# Fitting an antibody to a cysteine-rich protein

This site poses a mixed chemical problem: nonpolar side chains lie among charged ones, mostly acidic, and a binder that covers them displaces water from both kinds. The target is a CPXCG motif-containing cysteine-rich protein from Alteromonadaceae, and the binder is an antibody Fv.

Target sequence: MLKPAYLEYRCPRCGFINAIARDTVIDMYKEQLEDCQHCQQKLEIIAANGINDKINLIVFEQDDYAK

Starting design: VH: QVQLVQSGAEVKKPGSSVKVSCKASGYTSRMKVVEWVRQAPGQGLEWMGIILFAGSITDYNQRFKGRVTITADESTSTAYMELSSLRSEDTAVYYCARELSRKERAIALWGQGTLVTVSS VL: DIVMTQTPLSLSVTPGQPASISCRSSQSVVRSDGRQLLHWYLQKPGQSPQLLIYEASNRFSGVPDRFSGSGSGTDFTLKISRVEAEDVGVYYCMQDFQVPATFGQGTKLEIK

In silico complex, binder last:
Amino acid sequence: MLKPAYLEYRCPRCGFINAIARDTVIDMYKEQLEDCQHCQQKLEIIAANGINDKINLIVFEQDDYAK
Amino acid sequence: QVQLVQSGAEVKKPGSSVKVSCKASGYTSRMKVVEWVRQAPGQGLEWMGIILFAGSITDYNQRFKGRVTITADESTSTAYMELSSLRSEDTAVYYCARELSRKERAIALWGQGTLVTVSS
Amino acid sequence: DIVMTQTPLSLSVTPGQPASISCRSSQSVVRSDGRQLLHWYLQKPGQSPQLLIYEASNRFSGVPDRFSGSGSGTDFTLKISRVEAEDVGVYYCMQDFQVPATFGQGTKLEIK
Repeated sequence: MLKPAYLEYRCPRCGFINAIARDTVIDMYKEQLEDCQHCQQKLEIIAANGINDKINLIVFEQDDYAK
Repeated sequence: QVQLVQSGAEVKKPGSSVKVSCKASGYTSRMKVVEWVRQAPGQGLEWMGIILFAGSITDYNQRFKGRVTITADESTSTAYMELSSLRSEDTAVYYCARELSRKERAIALWGQGTLVTVSS
Repeated sequence: DIVMTQTPLSLSVTPGQPASISCRSSQSVVRSDGRQLLHWYLQKPGQSPQLLIYEASNRFSGVPDRFSGSGSGTDFTLKISRVEAEDVGVYYCMQDFQVPATFGQGTKLEIK
């Protein structure tokens, strides 16, 4: 019945394993901004559908266009 | 001043396949997500599928029953859409499209379209 | 699939007069945080579609303020306060709340 309340992702900068509430990952294939809970690096997260109703989180460091 | 530039028009026979390319230009930042939409002559817009470049994660409109395959080459900022087992009703203009900003979260940048004509 | 139904399918409007287009979704396109994943596009003759309104009511950059969007839940409206000749084309509503994304069947706007 219930799916995991949290999803985990690794910060690409510091390696810390972050958690995000499943409810906050609601727009599939759209960018969502989060701060790493450890190093405060701004991260871009995109949720995608995976196998067996799994949610895959793809995580990037925030890259500004002009940089 | 980002543009999506698509490959040129194609004429195909029923039962064959077509592969349309879509390349981002005028920009150095990473292209992350591209969507594909088609439009038959005189008809409305029909969403075909989406690709997240990192990991090549795709989702498709099941209407196409596995005939559509979307791929990407992140190093060249190019997405591809292949439609197999072509039928005459697949005659359409095929667009690639993407969102431009995190704030304006809807498709905003469209390629110029690629006409694919399926006839014997 | 979420079905998007537009009315009317065709409009003929005297320049300077208002126009209104309705879009109804077969189920809610509203996220739990209140955002409404309903967008409006214009396709001018011979062109690719262009975004007018995103998330029901927000005007995309560069879109004239005579265009406005409203509505909630399943019932949405695009309004043009004073139609101009450059507004000719086909208008589409679109939801990307769930896969597959779907468009309304389109509303053709003509100047009479």

Every structure and binding outcome here comes from computation rather than experiment. Residues are numbered sequentially along each chain, and each variant is built on and compared with the best design so far, called the template.

## Variant 1

What is the expected outcome of heavy-chain T58N with light-chain D96S?

Prediction: Binding is likely greatly impaired. In the template, light-chain Asp96 forms a salt bridge with target Lys30, while heavy-chain Thr58 only grazes target Tyr29. The variant cannot be placed reliably on the target. Losing the charge pair is a plausible cause, though neither change is tested alone.

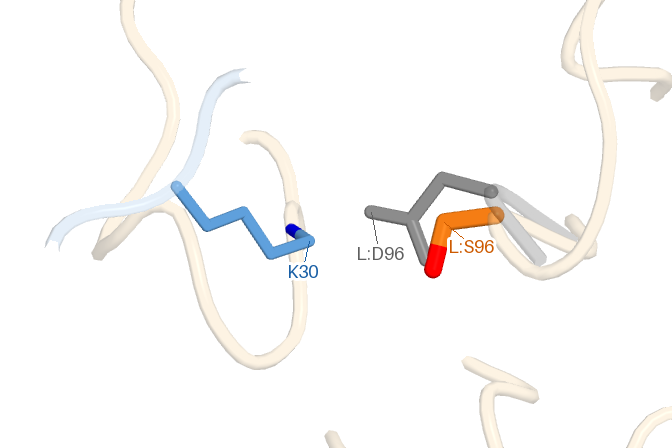
Light-chain D96S is overlaid on the template's pose near target Lys30, with the old side chain gray, the new one orange and the target blue. Each close-up shows one of several predicted models, with close polar atoms joined by dashes; the description keeps to bonds found in a majority of the models.

## Variant 2

Would leaving out light-chain L37V mean missing a better binder?

Prediction: Yes, it is expected to bind better, and it becomes the template. Leu37 in CDR-L1 brushes target Asp27, whereas valine makes no lasting contact. Heavy-chain Glu99 gains packing on target Lys30 and light-chain Asp33 on target Ile26, although heavy-chain Arg102 and Arg105 lose some contact. The smaller side chain may help indirectly by letting nearby loops settle.

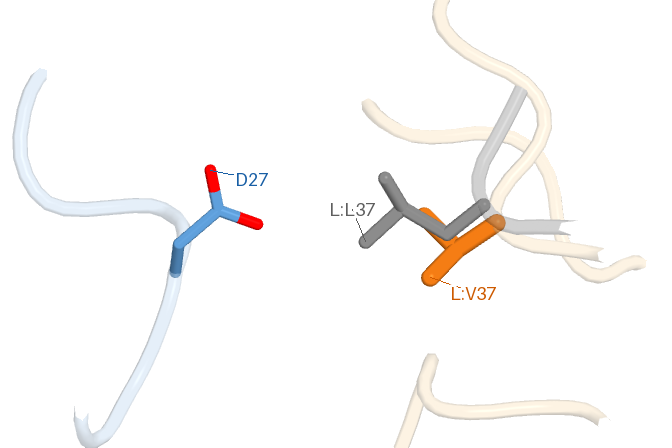
Light-chain L37V is shown with target Asp27.

## Variant 3

Is heavy-chain S29Y with A54I predicted to improve on the template?

Prediction: No, it is a step backward. In CDR-H2, Ile54 keeps alanine's contact with target Phe60 and adds Ile58. In CDR-H1, the new tyrosine keeps serine's contact with target Tyr65 but loses Asp63. Target Tyr29 also loses packing from heavy-chain Leu52 and a hydrogen bond from heavy-chain Asp59, which may outweigh the added nonpolar contact.

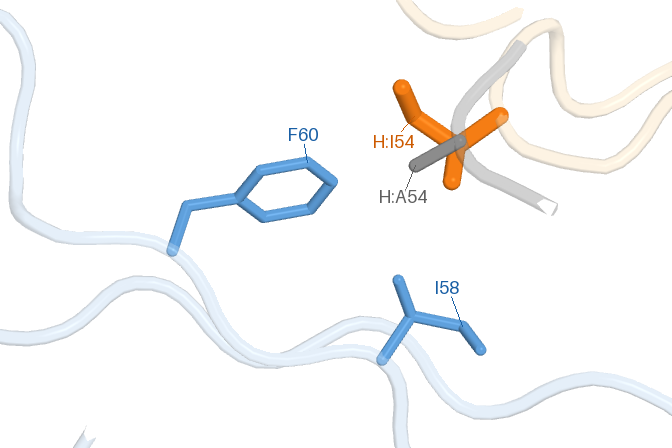
Heavy-chain A54I is shown with target Ile58 and Phe60.

## Variant 4

Do heavy-chain M31I, T58A and R105N with light-chain R31G make the binder stickier?

Prediction: No, it is modelled as far less sticky, with no dependable placement. Heavy-chain Arg105 and light-chain Arg31 both form salt bridges with target Asp27 in the template, and they contact target Lys30 and Ile26, respectively. Heavy-chain Met31 and Thr58 make little contact, so removing the positive charges is the likelier explanation.

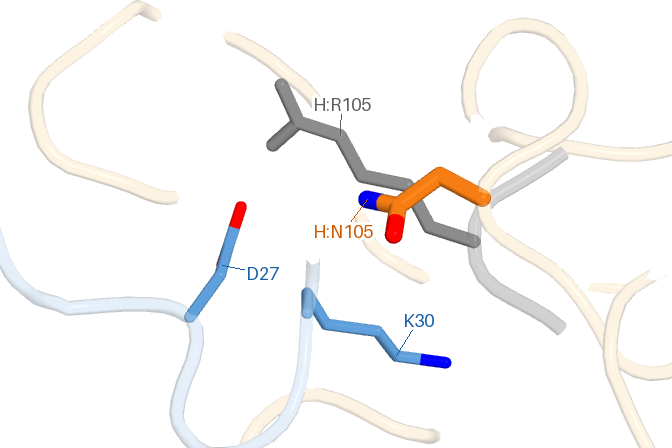
Heavy-chain R105N is shown with target Asp27 and Lys30.

## Variant 5

Were the binder to carry heavy-chain S29M, D59E and R102S with light-chain D96S, how would it fare?

Prediction: Likely far worse, and its binding position is uncertain. In the template, heavy-chain Arg102 pairs with target Glu31 and Glu44, and light-chain Asp96 with target Lys30. Serine cannot replace these salt bridges. Heavy-chain Asp59's hydrogen bonds to target Tyr29 and Asn49 are also at risk, as is heavy-chain Ser29's packing, so no single change can be blamed.

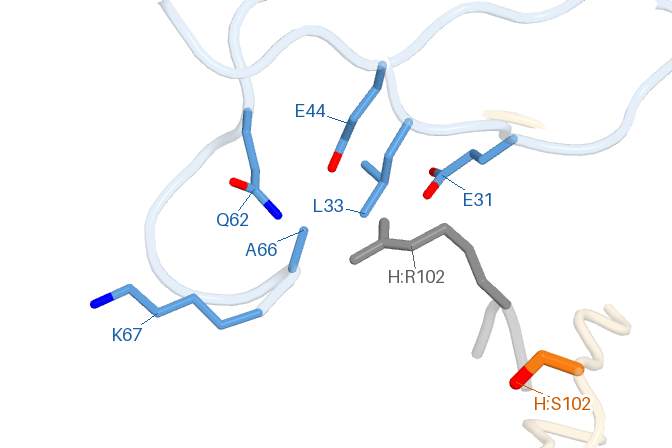
Heavy-chain R102S is overlaid on the template's pose near target Glu31, Leu33, Glu44 and Ala66.

## Variant 6

What is the likely effect of heavy-chain E99L with light-chain P100Q?

Prediction: Likely a gain in binding, and both changes enter the template. Glu99 in CDR-H3 gives up its salt bridge with target Lys30, and neither new residue steadily touches the target. Heavy-chain Arg30 trades packing on target Phe60 for a salt bridge with Asp63, and heavy-chain Val33 reaches target Tyr29, while salt bridges to target Glu31 disappear. These mixed shifts do not clearly explain the gain.

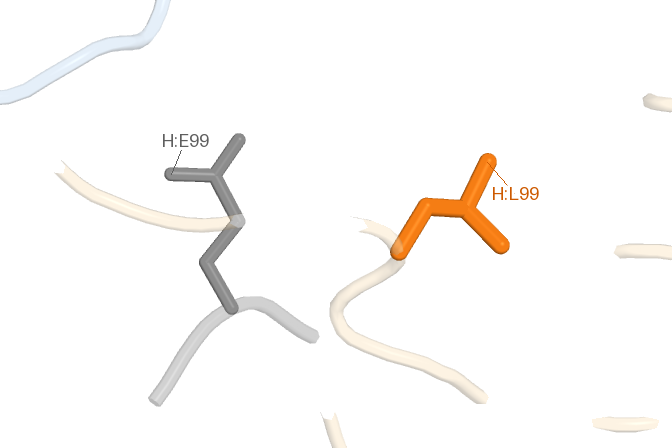
Heavy-chain E99L is shown with the old binder overlaid on the new pose and no target residue near enough to draw.

## Variant 7

How is binding expected to respond to heavy-chain I50Y and D59I?

Prediction: It is likely severely impaired. Both CDR-H2 positions still lie against target Tyr29, and Tyr50 adds a hydrogen bond to its backbone, but isoleucine cannot keep Asp59's hydrogen bond. The binder shifts, pulling heavy-chain Val33 and Leu52 off that tyrosine. Added bulk, lost polarity or both may be responsible.

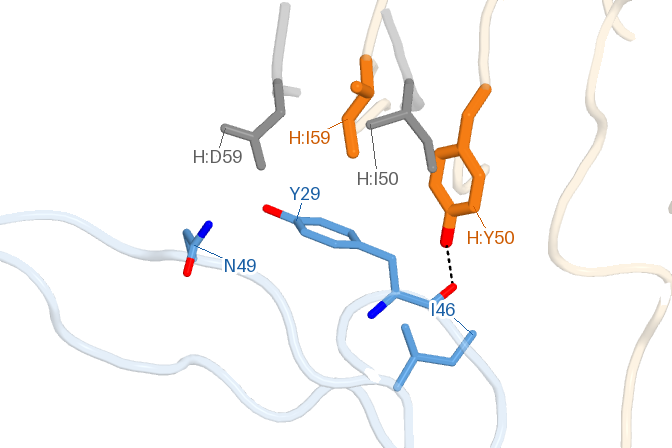
Heavy-chain I50Y and D59I are shown with target Tyr29, Ile46 and Asn49.

## Variant 8

Would skipping the variant with heavy-chain Y27L, I57W, R102Y and R105Q mean missing a better binder?

Prediction: No, computed binding declines. Trp57 in CDR-H2 keeps isoleucine's contacts with target Ala48 and Ile58 and adds Asn56. However, replacing Arg102 removes a salt bridge with target Glu44 and contacts with Glu31, and the new Leu27 and Gln105 have no stable partners. The lost polar contacts may cost more than the larger ring returns.

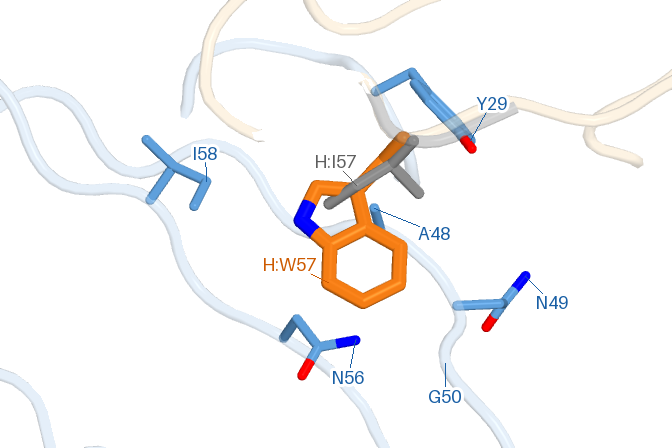
Heavy-chain I57W is shown with target Tyr29, Ala48, Asn56 and Ile58.

## Variant 9

Are heavy-chain L52V and R98Y together predicted to be an improvement?

Prediction: No, they are a setback. Val52 touches target Tyr29, Ile46 and Ile58, just as leucine does. Arg98 in CDR-H3 donates a hydrogen bond to the backbone of target Tyr29, whereas its replacement finds no steady partner, and the binder moves. The lost bond is a possible cause, but this pair cannot settle that.

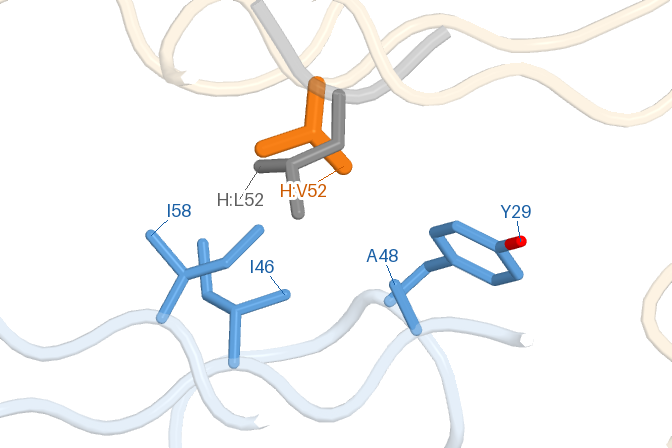
Heavy-chain L52V is shown with target Tyr29, Ile46, Ala48 and Ile58.

## Variant 10

Do heavy-chain K103R and R105W make the binder stickier?

Prediction: No, it is modelled as about equally sticky, so the template stays. Neither lysine nor arginine at CDR-H3 position 103 holds the target. Arg105 by now only skims target Lys67, and tryptophan likewise skims Gln62 and Tyr65. Such loosely engaged positions probably have little to lose.

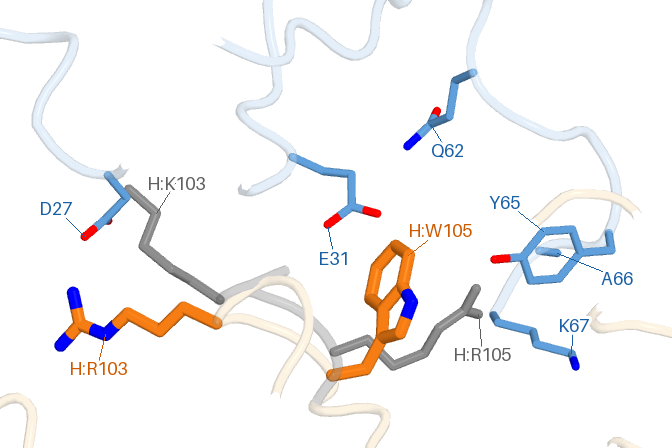
Heavy-chain K103R and R105W are shown with target residues including Gln62, Tyr65 and Lys67.

## Variant 11

How would a binder carrying heavy-chain T58F and S101Y fare?

Prediction: Likely worse than the template. Phe58, like threonine, hardly reaches target Tyr29. Tyr101 in CDR-H3 rests against target Glu31, which serine only brushes, but heavy-chain Arg102 loses its own packing there. The rings seem to add bulk while merely exchanging one contact for another.

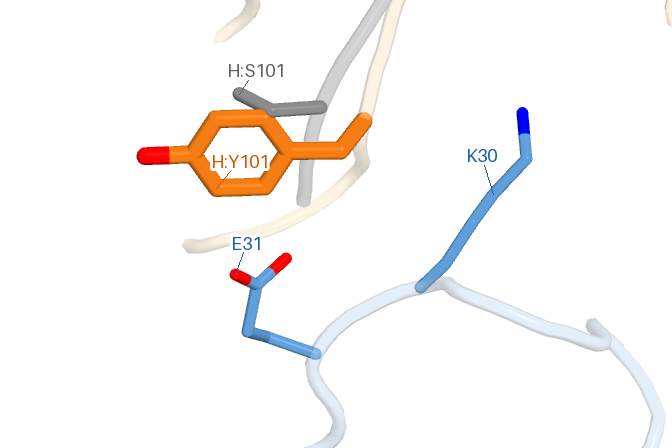
Heavy-chain S101Y is shown with target Lys30 and Glu31.

## Variant 12

What is the likely effect of heavy-chain R105L with light-chain R35W?

Prediction: Likely a loss in binding. Arg35 in CDR-L1 forms a salt bridge with target Asp27 that neutral tryptophan cannot make, and light-chain Arg31 also loses its hydrogen bond to the backbone of target Ile26. Because heavy-chain Arg105 has little contact to give up, the light-chain change is the stronger suspect.

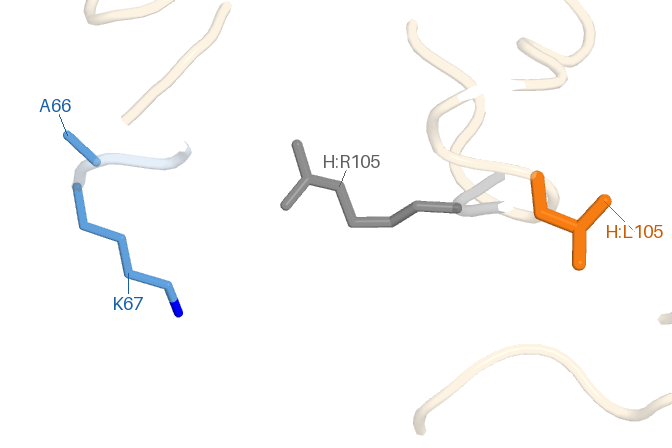
Heavy-chain R105L is shown with target Ala66 and Lys67.

## Variant 13

What is the expected outcome of heavy-chain S101Q and E104P with light-chain V29L and R31K?

Prediction: Binding is likely improved, and all four changes enter the template. Gln101 lies against target Glu31, and neighboring heavy-chain Lys103 reaches target Leu33. Pro104, lightly touching target Glu44, removes a negative charge and may stiffen CDR-H3. Light-chain Lys31 preserves arginine's salt bridge with target Asp27 and hydrogen bond to Ile26, while Leu29 stays out of contact. The credit cannot be divided among them.

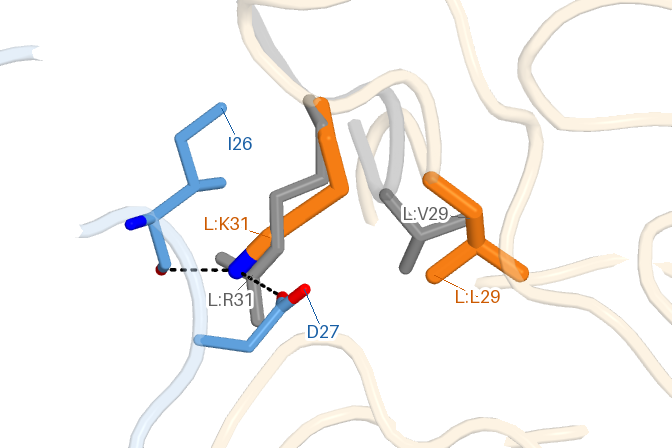
Light-chain R31K and V29L are shown with target Ile26 and Asp27.

## Variant 14

Would leaving out heavy-chain R30A, L52R and Q101Y with light-chain D33M mean missing a better binder?

Prediction: No, expected binding falls sharply, and no trustworthy arrangement emerges. L52R puts a charge where leucine meets target Tyr29, Ile46 and Ile58, probably a costly burial. R30A removes the partner of target Asp63, and the other changes alter residues that touch target Glu31 and Ile26. Any of these could contribute.

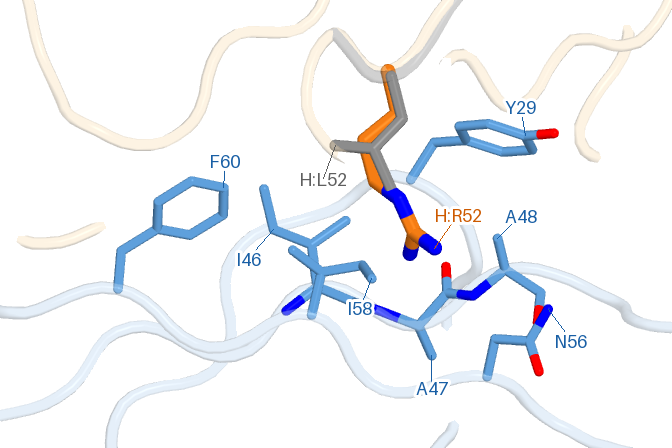
Heavy-chain L52R is overlaid on the template's pose near target Tyr29, Ile46, Ile58 and Phe60.

## Variant 15

Is heavy-chain K32Y with I50M predicted to improve on the template?

Prediction: No, it is a step backward. Tyr32 in CDR-H1 keeps lysine's packing on target Ile46 and Phe60 and adds more, but replaces the salt bridge to target Glu44 with a hydrogen bond. Met50 still touches target Tyr29, while heavy-chain Asp59 lets go of it. Extra packing apparently fails to repay these polar losses.

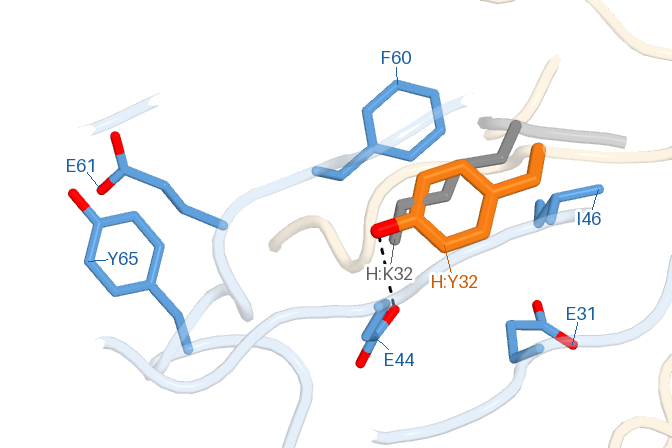
Heavy-chain K32Y is shown with target Glu31, Glu44, Ile46 and Phe60.

## Variant 16

Does heavy-chain L100F make the binder stickier?

Prediction: No, modelled binding is about equal, and the change is not kept. This CDR-H3 position hydrogen-bonds to target Lys30 through its own backbone, which probably explains why either side chain serves.

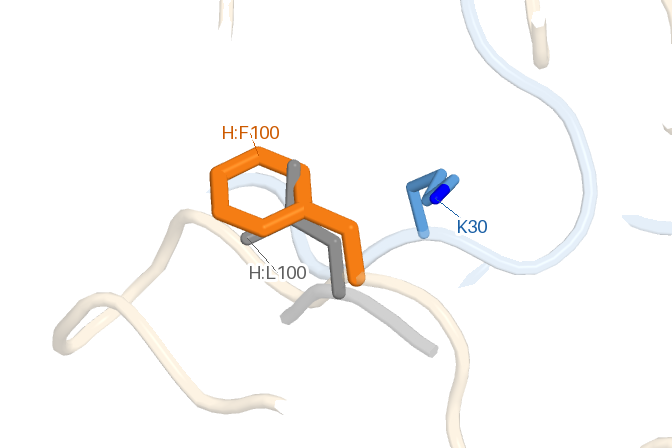
Heavy-chain L100F is shown with target Lys30.

## Variant 17

Were the binder to carry heavy-chain R98Y alone, how would it fare?

Prediction: Likely far worse. Despite lying near the positive charge of target Lys30, Arg98 bonds to the backbone of target Tyr29 and now also pairs with Glu31. Tyrosine does neither. The binder shifts, and heavy-chain Lys32 loses target Glu44, Ile46 and Phe60. This isolated change suggests that Arg98 helps position the wider interface, consistent with variant 9.

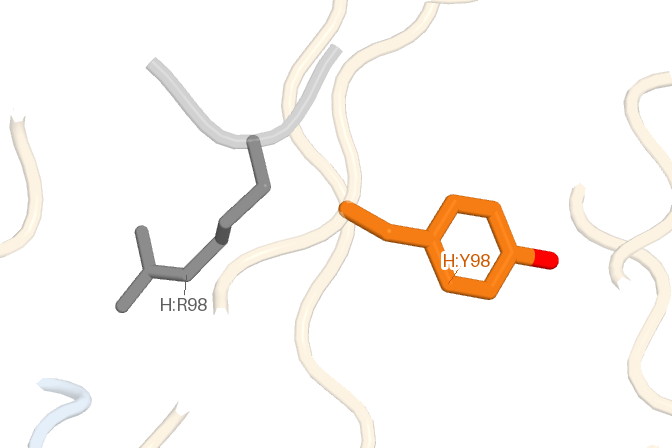
Heavy-chain R98Y is shown with the old binder overlaid on the new pose and no target residue within drawing range.

## Variant 18

What is the likely effect of light-chain V99I?

Prediction: Likely no real change, so the template stays. Both side chains at this CDR-L3 position rest against target Met28 and Tyr29, and the extra carbon finds no new partner.

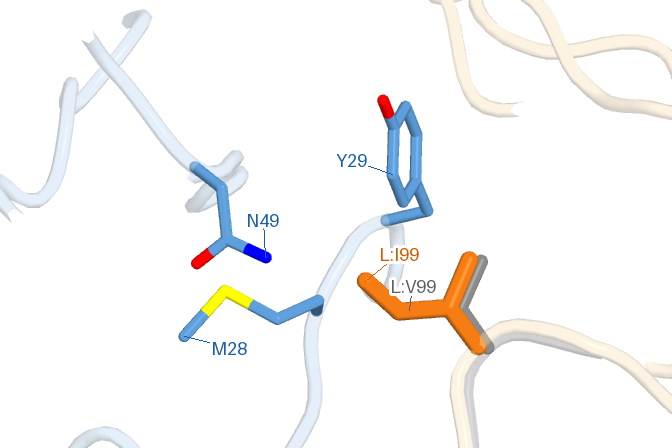
Light-chain V99I is shown with target Met28, Tyr29 and Asn49.

## The resulting design

Variant 13 is the best overall and is predicted to bind far better than the starting design. It carries heavy-chain E99L, S101Q and E104P, and light-chain V29L, R31K, L37V and P100Q.

Final sequence: VH: QVQLVQSGAEVKKPGSSVKVSCKASGYTSRMKVVEWVRQAPGQGLEWMGIILFAGSITDYNQRFKGRVTITADESTSTAYMELSSLRSEDTAVYYCARLLQRKPRAIALWGQGTLVTVSS VL: DIVMTQTPLSLSVTPGQPASISCRSSQSLVKSDGRQVLHWYLQKPGQSPQLLIYEASNRFSGVPDRFSGSGSGTDFTLKISRVEAEDVGVYYCMQDFQVQATFGQGTKLEIK

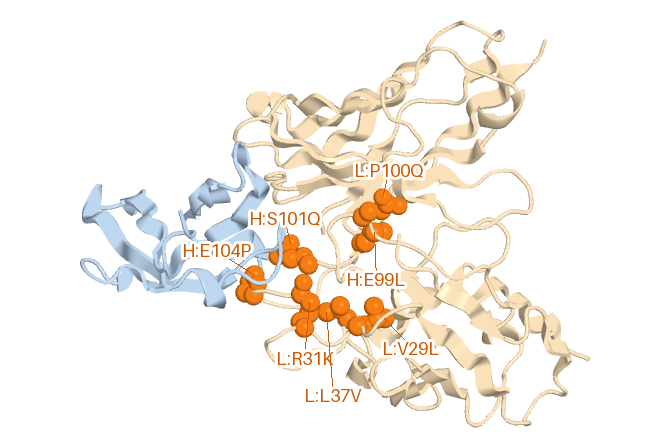
The final complex shows the target in pale blue and the binder in pale orange, with side chains that differ from the start as orange spheres.

## What this target wants

The predictions favor a nonpolar center. Heavy-chain Ile50, Leu52, Ala54 and Ile57 cover target Tyr29, Ile46, Ala48, Ile58 and Phe60 with aliphatic side chains. Target Tyr29 also takes a hydrogen bond from heavy-chain Asp59 and packing from valine or isoleucine at light-chain position 99.

Around this center, they favor complementary charges. The clearest case is heavy-chain Arg98, which holds target Glu31 and the Tyr29 backbone. Evidence from combined changes supports heavy-chain Lys32 against target Glu44, heavy-chain Arg30 against target Asp63, positive residues at light-chain positions 31 and 35 against target Asp27, and light-chain Asp96 against target Lys30.

The predictions argue against putting charge into the nonpolar center or trading engaged basic residues for aromatic rings. Still, a salt bridge can be dispensable, as heavy-chain Glu99 shows. Every predicted gain includes a change with little direct target contact, so the favored approach is to preserve the center and its charged anchors while adjusting the loop residues around them.